# Editing a nanobody against a MoaD/ThiS family protein

A glutamate sits among small alanines on a helix of the target, placing a negative charge in an otherwise largely nonpolar patch. The target is a MoaD/ThiS family protein from Pseudomonadota, possibly one domain of a longer chain, and the binder is a nanobody. All structures and effects on binding here were computed, not measured.

Target sequence: MAAPPPRPSSAWVSAEHRALQVGIKVTGRLVDYFDGTEVILPTGASVAEALAAIGITADQVGLVAVNGESVARAQYGERLLGDGDSMTVLAPLTGG

Starting nanobody: QVQLQESGGGLVQAGGSLRLSCAVSGSIDNILSMGWYRQAPGKQREFVASIYSGGGTIYRDSVKGRFTISRDNAKNTVYLQMNSLKPEDTAVYYCNALKSISKTYGRAEKYWGQGTQVTVSS

Structure prediction before any mutation:
């Protein structure tokens, strides 16, 4: 007999004291959307959710790197973040 | 506090279609994004699709082109149109919402529905 899934919100609310702290660096005009240095997210948060939390949508992004490694746009929804990760978000290059 | 209620799941033959709905109620101001995740027995919950408050969408690669997430703001409802269903799409589908708690610090909380079963027979 398969038990119903545990209530993720109940378990994760208890683990809310263990939410992810993700360091954020934004560049260029993206500072107009987010001027902090970190975001607090629930465990299991993705790059896409981190972007949403700082008010930036995928179409405003030139590059996302997590801990120095770029993340392809197709992977924003599947790339999970860990506590203490550093996420850098660069605006698209405007050329010269 | 946000409450999410999924509906529209069921049994469908491979190649068929279903539309899932997620009704949102409660304190629905400052919703940053909504999304669909799924979990098959014995597997970890995995991302399916999400929609930003501004309308941008992101899909898991394996469903892109087959699934469409959309939003009806008048009804406070998010939909997942699932076409060309395959047995590997069988899972419990969960709706979630990401709500801003503090814009200055980028703090957010995630809320989950109870799930709706989708079973795709071969």
């Amino acid at each position: 007999m398969a038990a119903p899934p545990p209530r993720p919100s109940s378990a994760w609310v208890s683990a809310e004291h263990r939410a992810l702290q993700v360091g954020i660096k934004v560049t260029g005009r993206l500072v107009d959307y987010f001027d902090g240095t970190e975001v607090i997210l629930p465990t299991g948060a993705s790059v896409a959710e981190a972007l949403a939390a700082i008010g930036i949508t995928a179409d405003q992004v030139g590059l996302v790197a997590v801990n120095g490694e770029s993340v392809a746009r197709a992977q924003y929804g599947e790339r999970l973040l860990g506590d203490g990760d550093s996420m850098t978000v660069l605006a698209p290059l405007t050329g010269g | 506090q946000v409450q999410l209620q999924e509906s529209g799941g069921g049994l469908v033959q491979a190649g068929g279609s279903l539309r899932l709905s997620c009704a949102v109620s409660g304190s629905i101001d400052n919703i940053l994004s909504m999304g669909w995740y799924r979990q098959a027995p014995g597997k970890q919950r995995e991302f399916v699709a999400s929609i930003y408050s501004g309308g941008g969408t992101i899909y898991r690669d394996s469903v892109k082109g087959r699934f469409t997430i959309s939003r009806d703001n008048a009804k406070n409802t998010v939909y997942l149109q699932m076409n060309s269903l395959k047995p590997e799409d069988t899972a419990v589908y969960y709706c979630n919402a990401l709500k801003s708690i503090s814009k200055t610090y980028g703090r957010a909380e995630k809320y989950w529905g109870q799930g709706t079963q989708v079973t795709v027979s071969s």

Residues are numbered sequentially along each chain, not by an antibody scheme. In the starting model, that glutamate, Glu49, formed hydrogen bonds with the binder's Tyr37 and Asn96 and a salt bridge with its Lys110. CDR1 and CDR2 lay against the target's neighboring alanines, CDR3 ran along the strand containing target Ile40, and the framework reached target Gly77 and Glu78. Each round edited the best design so far, called the baseline, and was compared with it.

## Round 1: R107I

Replacing Arg107 in CDR3 with isoleucine left predicted affinity about the same. Both side chains rested against target Ile40, suggesting that this contact needed hydrocarbon bulk more than charge. Elsewhere, binder Arg60 stopped packing against target Glu78. The edit was not kept.

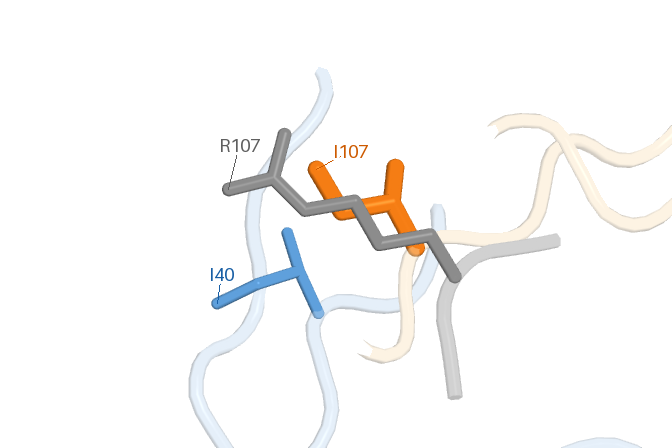
R107I beside target Ile40, with the old side chain in gray, the new one in orange and the target's residues in blue. Here and below, any dashes link polar atoms that lie close in one sampled model; some don't hold up in repeat predictions, and the text doesn't count them.

## Round 2: L32Y

With tyrosine in place of Leu32 in CDR1, predicted affinity decreased. The leucine had lain against target Ala52 and Ala53, whereas the variant could not be placed reliably. A rigid aromatic ring may have been too bulky so close to the helix. Leu32 stayed.

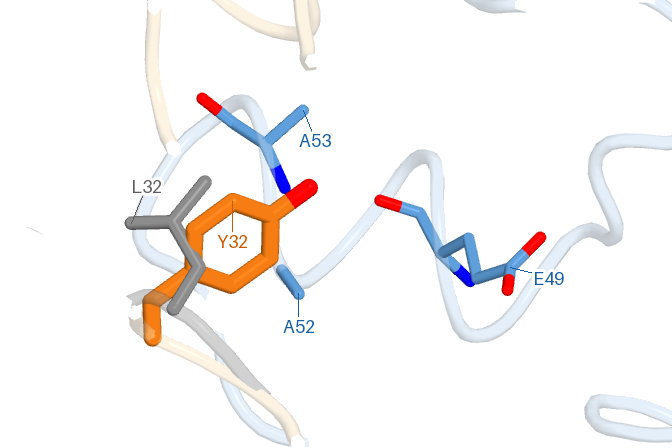
The L32Y variant laid onto the earlier design's pose, near target Glu49, Ala52 and Ala53.

## Round 3: S33M

Changing Ser33 in CDR1 to methionine increased predicted affinity. The serine had only grazed target Ala52, but methionine reached Ala48 and Glu49, and the binder shifted its pose. The long, flexible side chain probably covered helix surface that serine could not reach. This variant became the baseline.

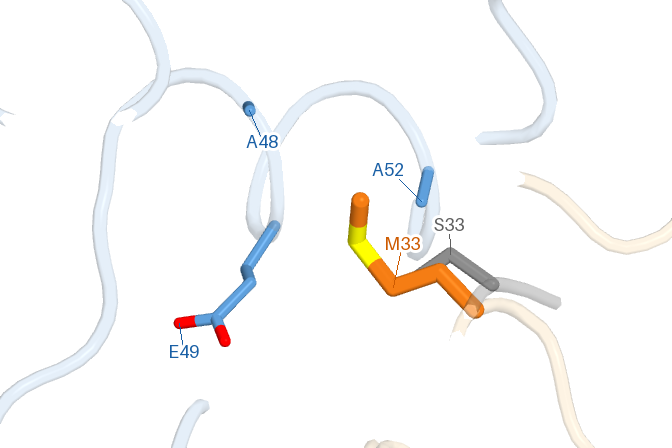
S33M with target Ala48, Glu49 and Ala52.

## Round 4: Y111L

Swapping Tyr111, at the end of CDR3, for leucine made little difference to predicted affinity. Neither residue held a consistent contact with the target, so although the pose moved, there was apparently little to gain or lose. The baseline stood.

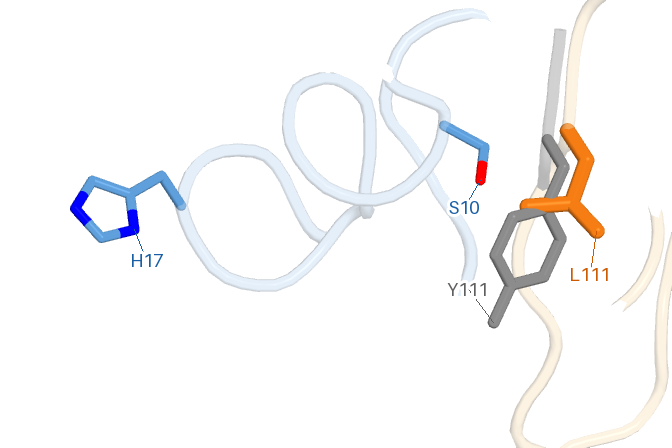
Y111L with target Ser10 and His17.

## Round 5: N96K/L98M

Two CDR3 edits, Asn96 to lysine and Leu98 to methionine, sharply decreased predicted affinity. In the baseline, Asn96 lightly touched target Glu49, and Leu98 lay against Pro42 and Glu49. The variant had no dependable pose. Lysine might seem a natural partner for glutamate, but binder Lys110 already filled that role, and another long side chain may have crowded the site. Either edit could have been responsible, and both were discarded.

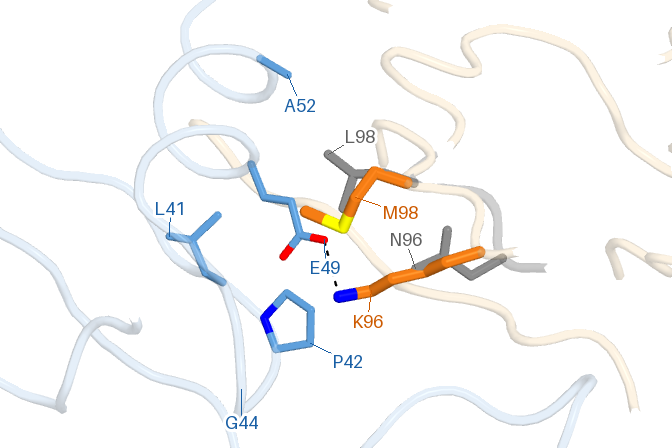
N96K/L98M with target Leu41, Pro42, Gly44, Glu49 and Ala52.

## Round 6: Y52V

Predicted affinity held roughly steady when Tyr52 in CDR2 became valine. The tyrosine had packed against target Ala52, while the smaller valine only brushed Ala52 and Thr57 in a shifted pose. The contacts do not explain why losing the ring cost so little. Tyr52 was retained.

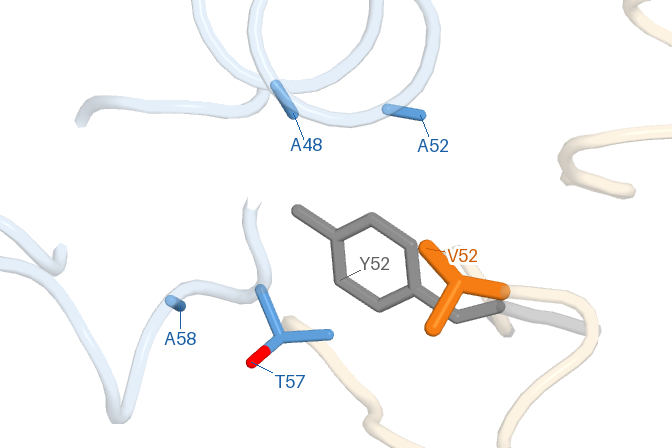
Y52V with target Ala48, Ala52, Thr57 and Ala58.

## Round 7: L98V/K110N

Putting valine at Leu98 and asparagine at Lys110, both in CDR3, caused a large decrease in predicted affinity. Both original residues had contacted target Pro42 and Glu49, with the lysine forming a salt bridge to the glutamate and a hydrogen bond to the Gly44 backbone. The variant's placement was uncertain. Shorter side chains and a missing positive charge plausibly undermined this cluster, though the two effects could not be separated. Neither edit was kept.

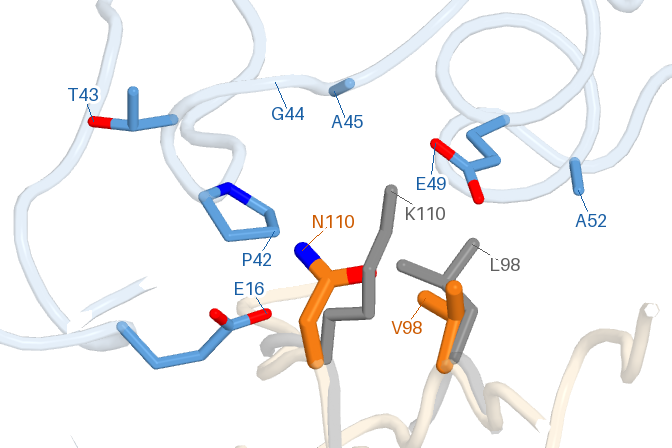
The L98V/K110N variant laid onto the earlier design's pose, near target Pro42, Gly44 and Glu49.

## Round 8: I58M/A108L

Methionine for Ile58 in CDR2, together with leucine for Ala108 in CDR3, decreased predicted affinity steeply. Ile58 had just touched target Ala48 and Gly77, and Ala108 had made a backbone-to-backbone hydrogen bond with target Ile40. No reliable pose emerged. Such bonds need the chains close together, which leucine may have hindered, but the methionine could also have been at fault. The pair was dropped.

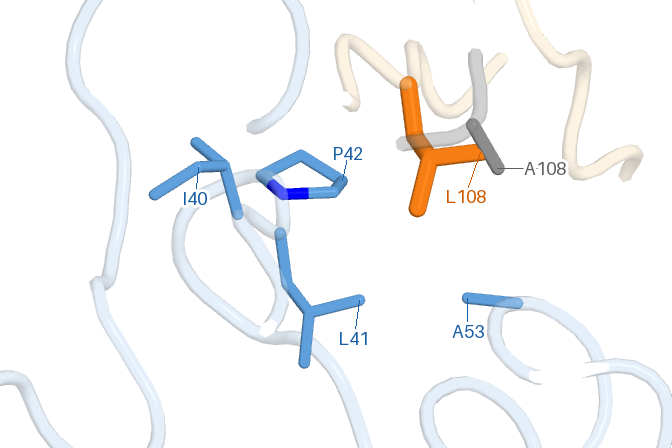
A108L with target Ile40, Leu41, Pro42 and Ala53.

## Round 9: G54D/G56T

When Gly54 and Gly56 in CDR2 became aspartate and threonine, predicted affinity increased. Neither glycine had held a steady contact. Now Asp54 touched and hydrogen-bonded to target Thr57, and Thr56 did the same with target Asp59. Short polar side chains seem to suit this polar edge of the site.

The binder's Tyr52 also gained contact with target Ala58, and its Gln1 and Trp112 met target Trp12 and Val13. Both edits entered the baseline, with their separate contributions unknown.

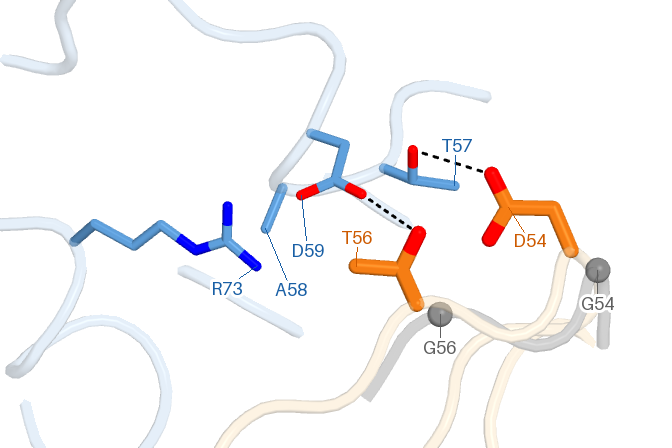
G54D/G56T with target Thr57, Ala58, Asp59 and Arg73.

## Round 10: G106K/R107K

Lysines at Gly106 and Arg107 in CDR3 left predicted affinity essentially unchanged. Lys106 preserved the backbone hydrogen bond to target Ile40 and added contacts with Phe34 and Val39, while Lys107 lay against Ile40 as arginine had. These gains may have been offset elsewhere, since the binder lost its contacts with target Trp12 and the hydrogen bond from Asp54 to target Thr57. The baseline was unchanged.

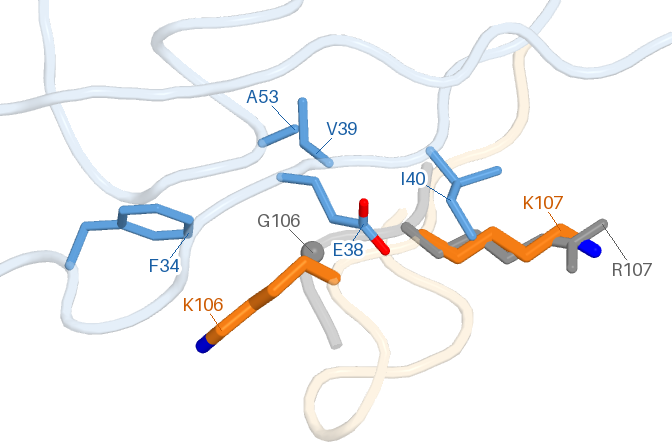
G106K/R107K with target Phe34, Val39 and Ile40.

## Round 11: L98Y/E109A

Predicted affinity decreased greatly with tyrosine at Leu98 and alanine at Glu109, both in CDR3. Tyr98 kept the contact with target Glu49 and added Ala52, while Ala109 gave up the glutamate's faint contacts with target Glu16 and Pro42. Binder Thr56 gained target Ala58, but Met33 lost target Ala52, and the contacts with target Trp12 disappeared. The ring may have displaced Met33, though the alanine's share is unknown. Both edits were set aside.

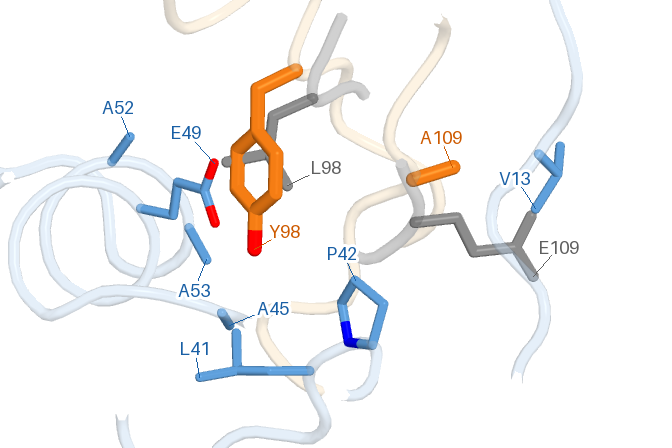
L98Y/E109A with target Pro42, Glu49, Ala52 and Ala53.

## Round 12: D54G/Y105G

Returning Asp54 in CDR2 to glycine and changing Tyr105 in CDR3 to glycine had no clear effect on predicted affinity. Position 54 lost its hold on target Thr57, and position 105 traded a glancing contact with target Glu38 for equally light ones with Phe34 and Ala53. Binder Gly106 gained a backbone hydrogen bond with target Ala53, while some contacts with target Trp12 and Val13 vanished. Either Asp54 contributed little or the new bond compensated. The variant was not adopted.

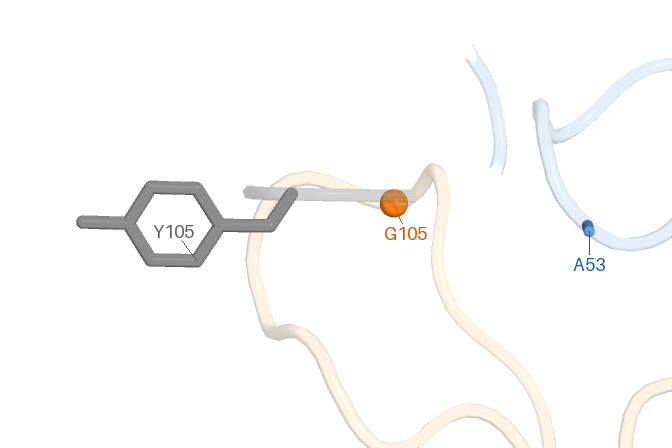
Y105G near target Ala53, with the old binder laid onto the new pose.

## Round 13: T57Y/L98M

Tyrosine at the binder's Thr57 in CDR2, paired with methionine at Leu98 in CDR3, brought a large decrease in predicted affinity. Tyr57 formed a backbone hydrogen bond with target Arg73, which threonine had only skimmed, and Met98 still lay against target Glu49. Binder Ile58 gained target Ala58 and Tyr76, while contacts with target Trp12 and Val13 were lost. These changes do not readily explain the drop, although every variant replacing Leu98 had fared badly. Neither edit was carried forward.

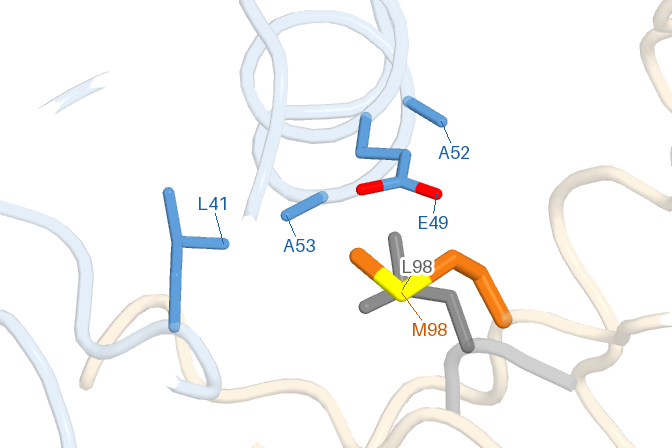
L98M with target Leu41, Glu49, Ala52 and Ala53.

## Round 14: I58N/G106L

Exchanging Ile58 in CDR2 for asparagine and Gly106 in CDR3 for leucine strongly decreased predicted affinity. Ile58 had lightly touched target Ala48, Ala58, Arg73 and Gly77, and Gly106 had bonded to the backbone of target Ile40. The variant could not be positioned with confidence. Position 106 had accepted lysine, so glycine was not essential there. Leucine's branching or the loss of nonpolar surface at 58 may have mattered. The baseline remained.

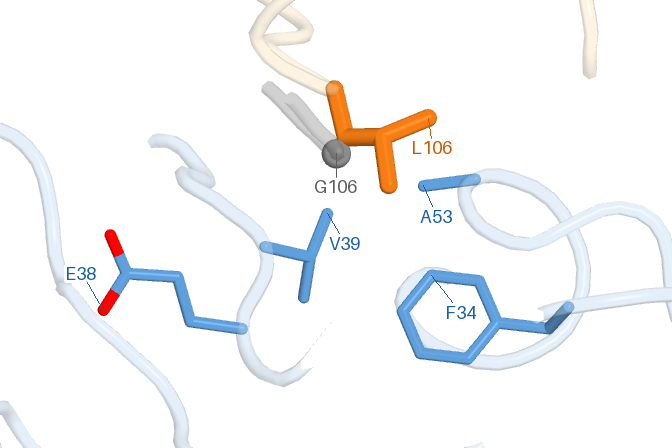
G106L with target Phe34, Glu38, Val39 and Ala53.

## Round 15: T57V

Valine in place of the binder's Thr57 in CDR2 left predicted affinity about level. The two similarly shaped residues each made only marginal contact with target Arg73, suggesting that the hydroxyl added little. Threonine stayed.

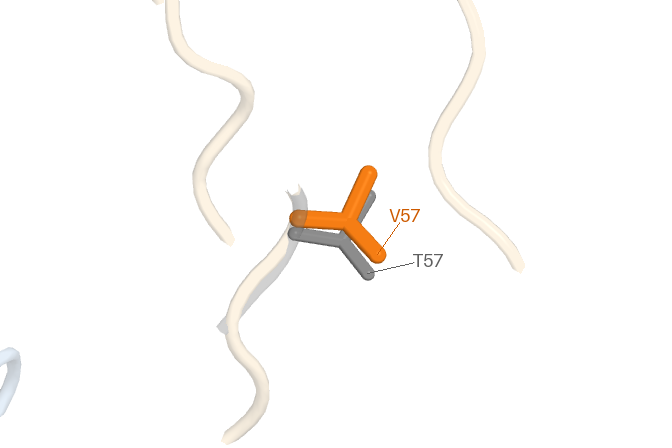
T57V, with no target residue close enough to be drawn.

## Round 16: L32S

Shrinking Leu32 in CDR1 to serine increased predicted affinity. Leucine had rested on target Ala52 and Ala53, whereas serine kept the Ala52 contact and hydrogen-bonded to its backbone. Binder Leu98 and Ala108 gained contacts with target Ala52 and Ala53, respectively, while those with target Trp12 and Val13 fell away. Together with the tyrosine result, this suggests that a small polar residue let the binder settle closer to the helix. L32S joined the baseline.

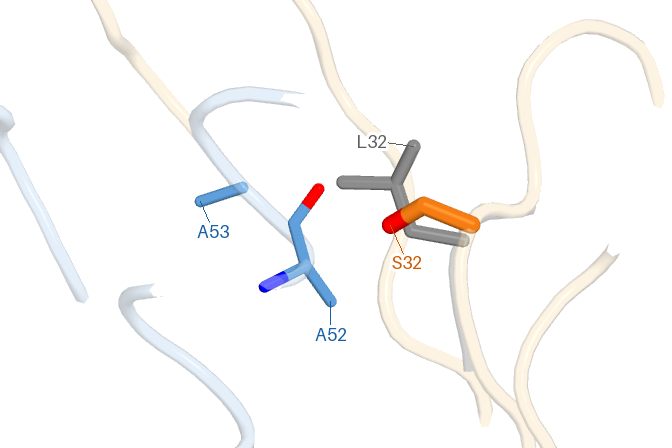
L32S with target Ala52 and Ala53.

## Round 17: S100T/Y105P

Changing Ser100 to threonine and Tyr105 to proline, both in CDR3, increased predicted affinity. Serine had only brushed target Ala52 and Ala53, but threonine hydrogen-bonded to the Ala53 backbone. Proline gave up the tyrosine's faint contact with target Glu38 and made no steady replacement. Threonine's branching may have oriented its hydroxyl, and proline may have stiffened the loop. Neither was tested alone, and both were carried forward.

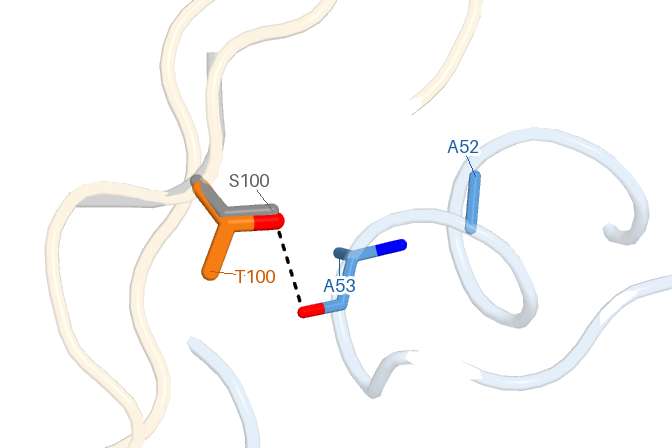
S100T with target Ala52 and Ala53.

## Round 18: T56G/T100S

Reverting Thr56 in CDR2 to glycine and Thr100 in CDR3 to serine sharply decreased predicted affinity. Their hydrogen bonds to target Asp59 and the Ala53 backbone gave way to slight contacts. Binder Ile58 gained target Ala58 and Tyr76, and Gly106 formed a backbone bond with target Glu38, apparently without making up the loss. At least one threonine therefore seemed important, and both stayed.

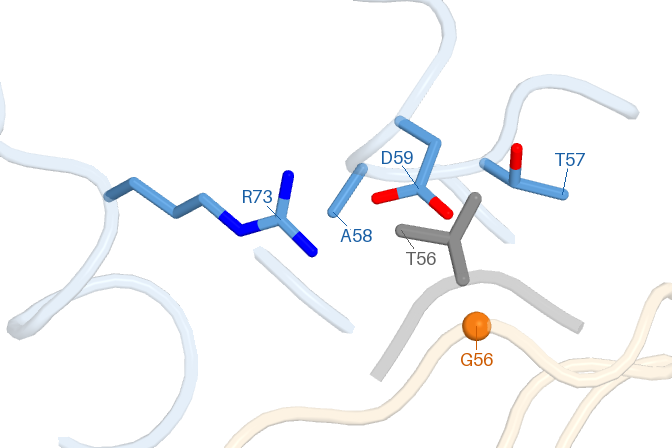
T56G with target Thr57, Ala58, Asp59 and Arg73.

## Round 19: Y59R

Replacing Tyr59 in CDR2 with arginine scarcely altered predicted affinity. Tyrosine had grazed target Ala74, and arginine found no steady partner. The binder's Gln44 and Arg45 picked up contacts with the target's N-terminal Met1, Pro4 and Pro5, while its Thr57 lost a backbone hydrogen bond to target Arg73. The exchange brought no evident benefit and was not kept.

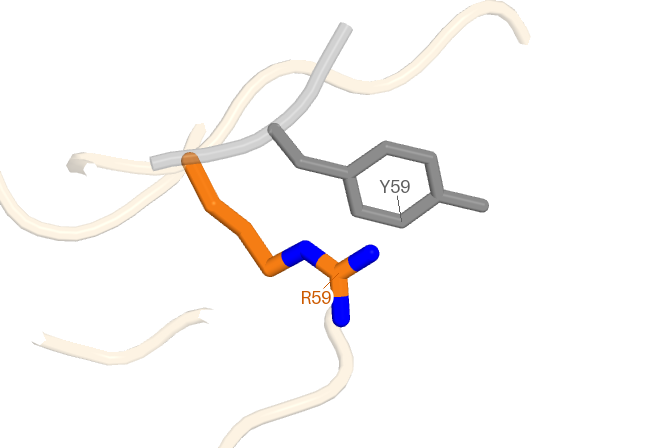
Y59R, with no target residue close enough to be drawn.

## The resulting design

The best design came from round 17 and carried L32S/S33M/G54D/G56T/S100T/Y105P. Its interface was modelled with confidence, and its predicted affinity was far higher than at the start.

Final nanobody: QVQLQESGGGLVQAGGSLRLSCAVSGSIDNISMMGWYRQAPGKQREFVASIYSDGTTIYRDSVKGRFTISRDNAKNTVYLQMNSLKPEDTAVYYCNALKTISKTPGRAEKYWGQGTQVTVSS

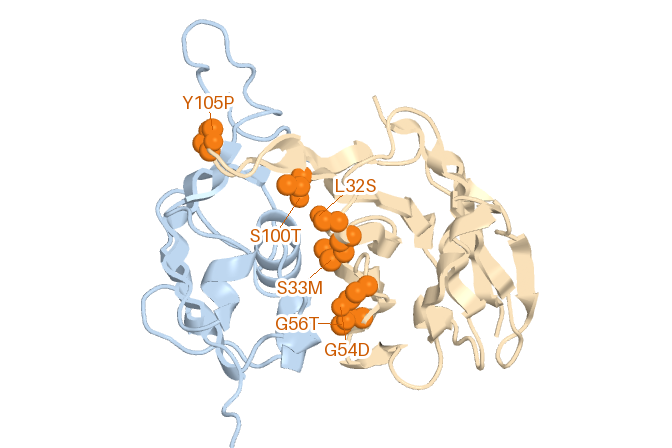
The final complex, with the target in pale blue, the binder in pale orange and side chains that differ from the start as orange spheres.

## What this target wants from a binder

The predictions favor a close fit around the target helix from Ala48 to Ala53. Its Glu49 was met by hydrogen bonds from binder Tyr37 and Asn96 and a salt bridge from Lys110, with nonpolar Met33 and Leu98 alongside. Small hydroxyl-bearing residues, Ser32 and Thr100, suited the backbone of target Ala52 and Ala53.

Around this center, the models favor short polar CDR2 side chains facing target Thr57 and Asp59, with firmer support for binder Thr56 than for Asp54. They also retain backbone pairing of binder Gly106 and Ala108 with target Ile40, and framework contacts from Phe47 and Arg60 to target Glu78. Binder positions 52, 59, 107 and 111 tolerated the substitutions tried.

The predictions argue against an aromatic ring at binder position 32 and against removing Thr56 and Thr100 together. They also urge caution in replacing Leu98 or Ile58, or disturbing Asn96, Ala108 or Lys110, although these were only edited in pairs. Extra contacts with the target's N-terminal segment came and went, and were no reliable guide to predicted affinity.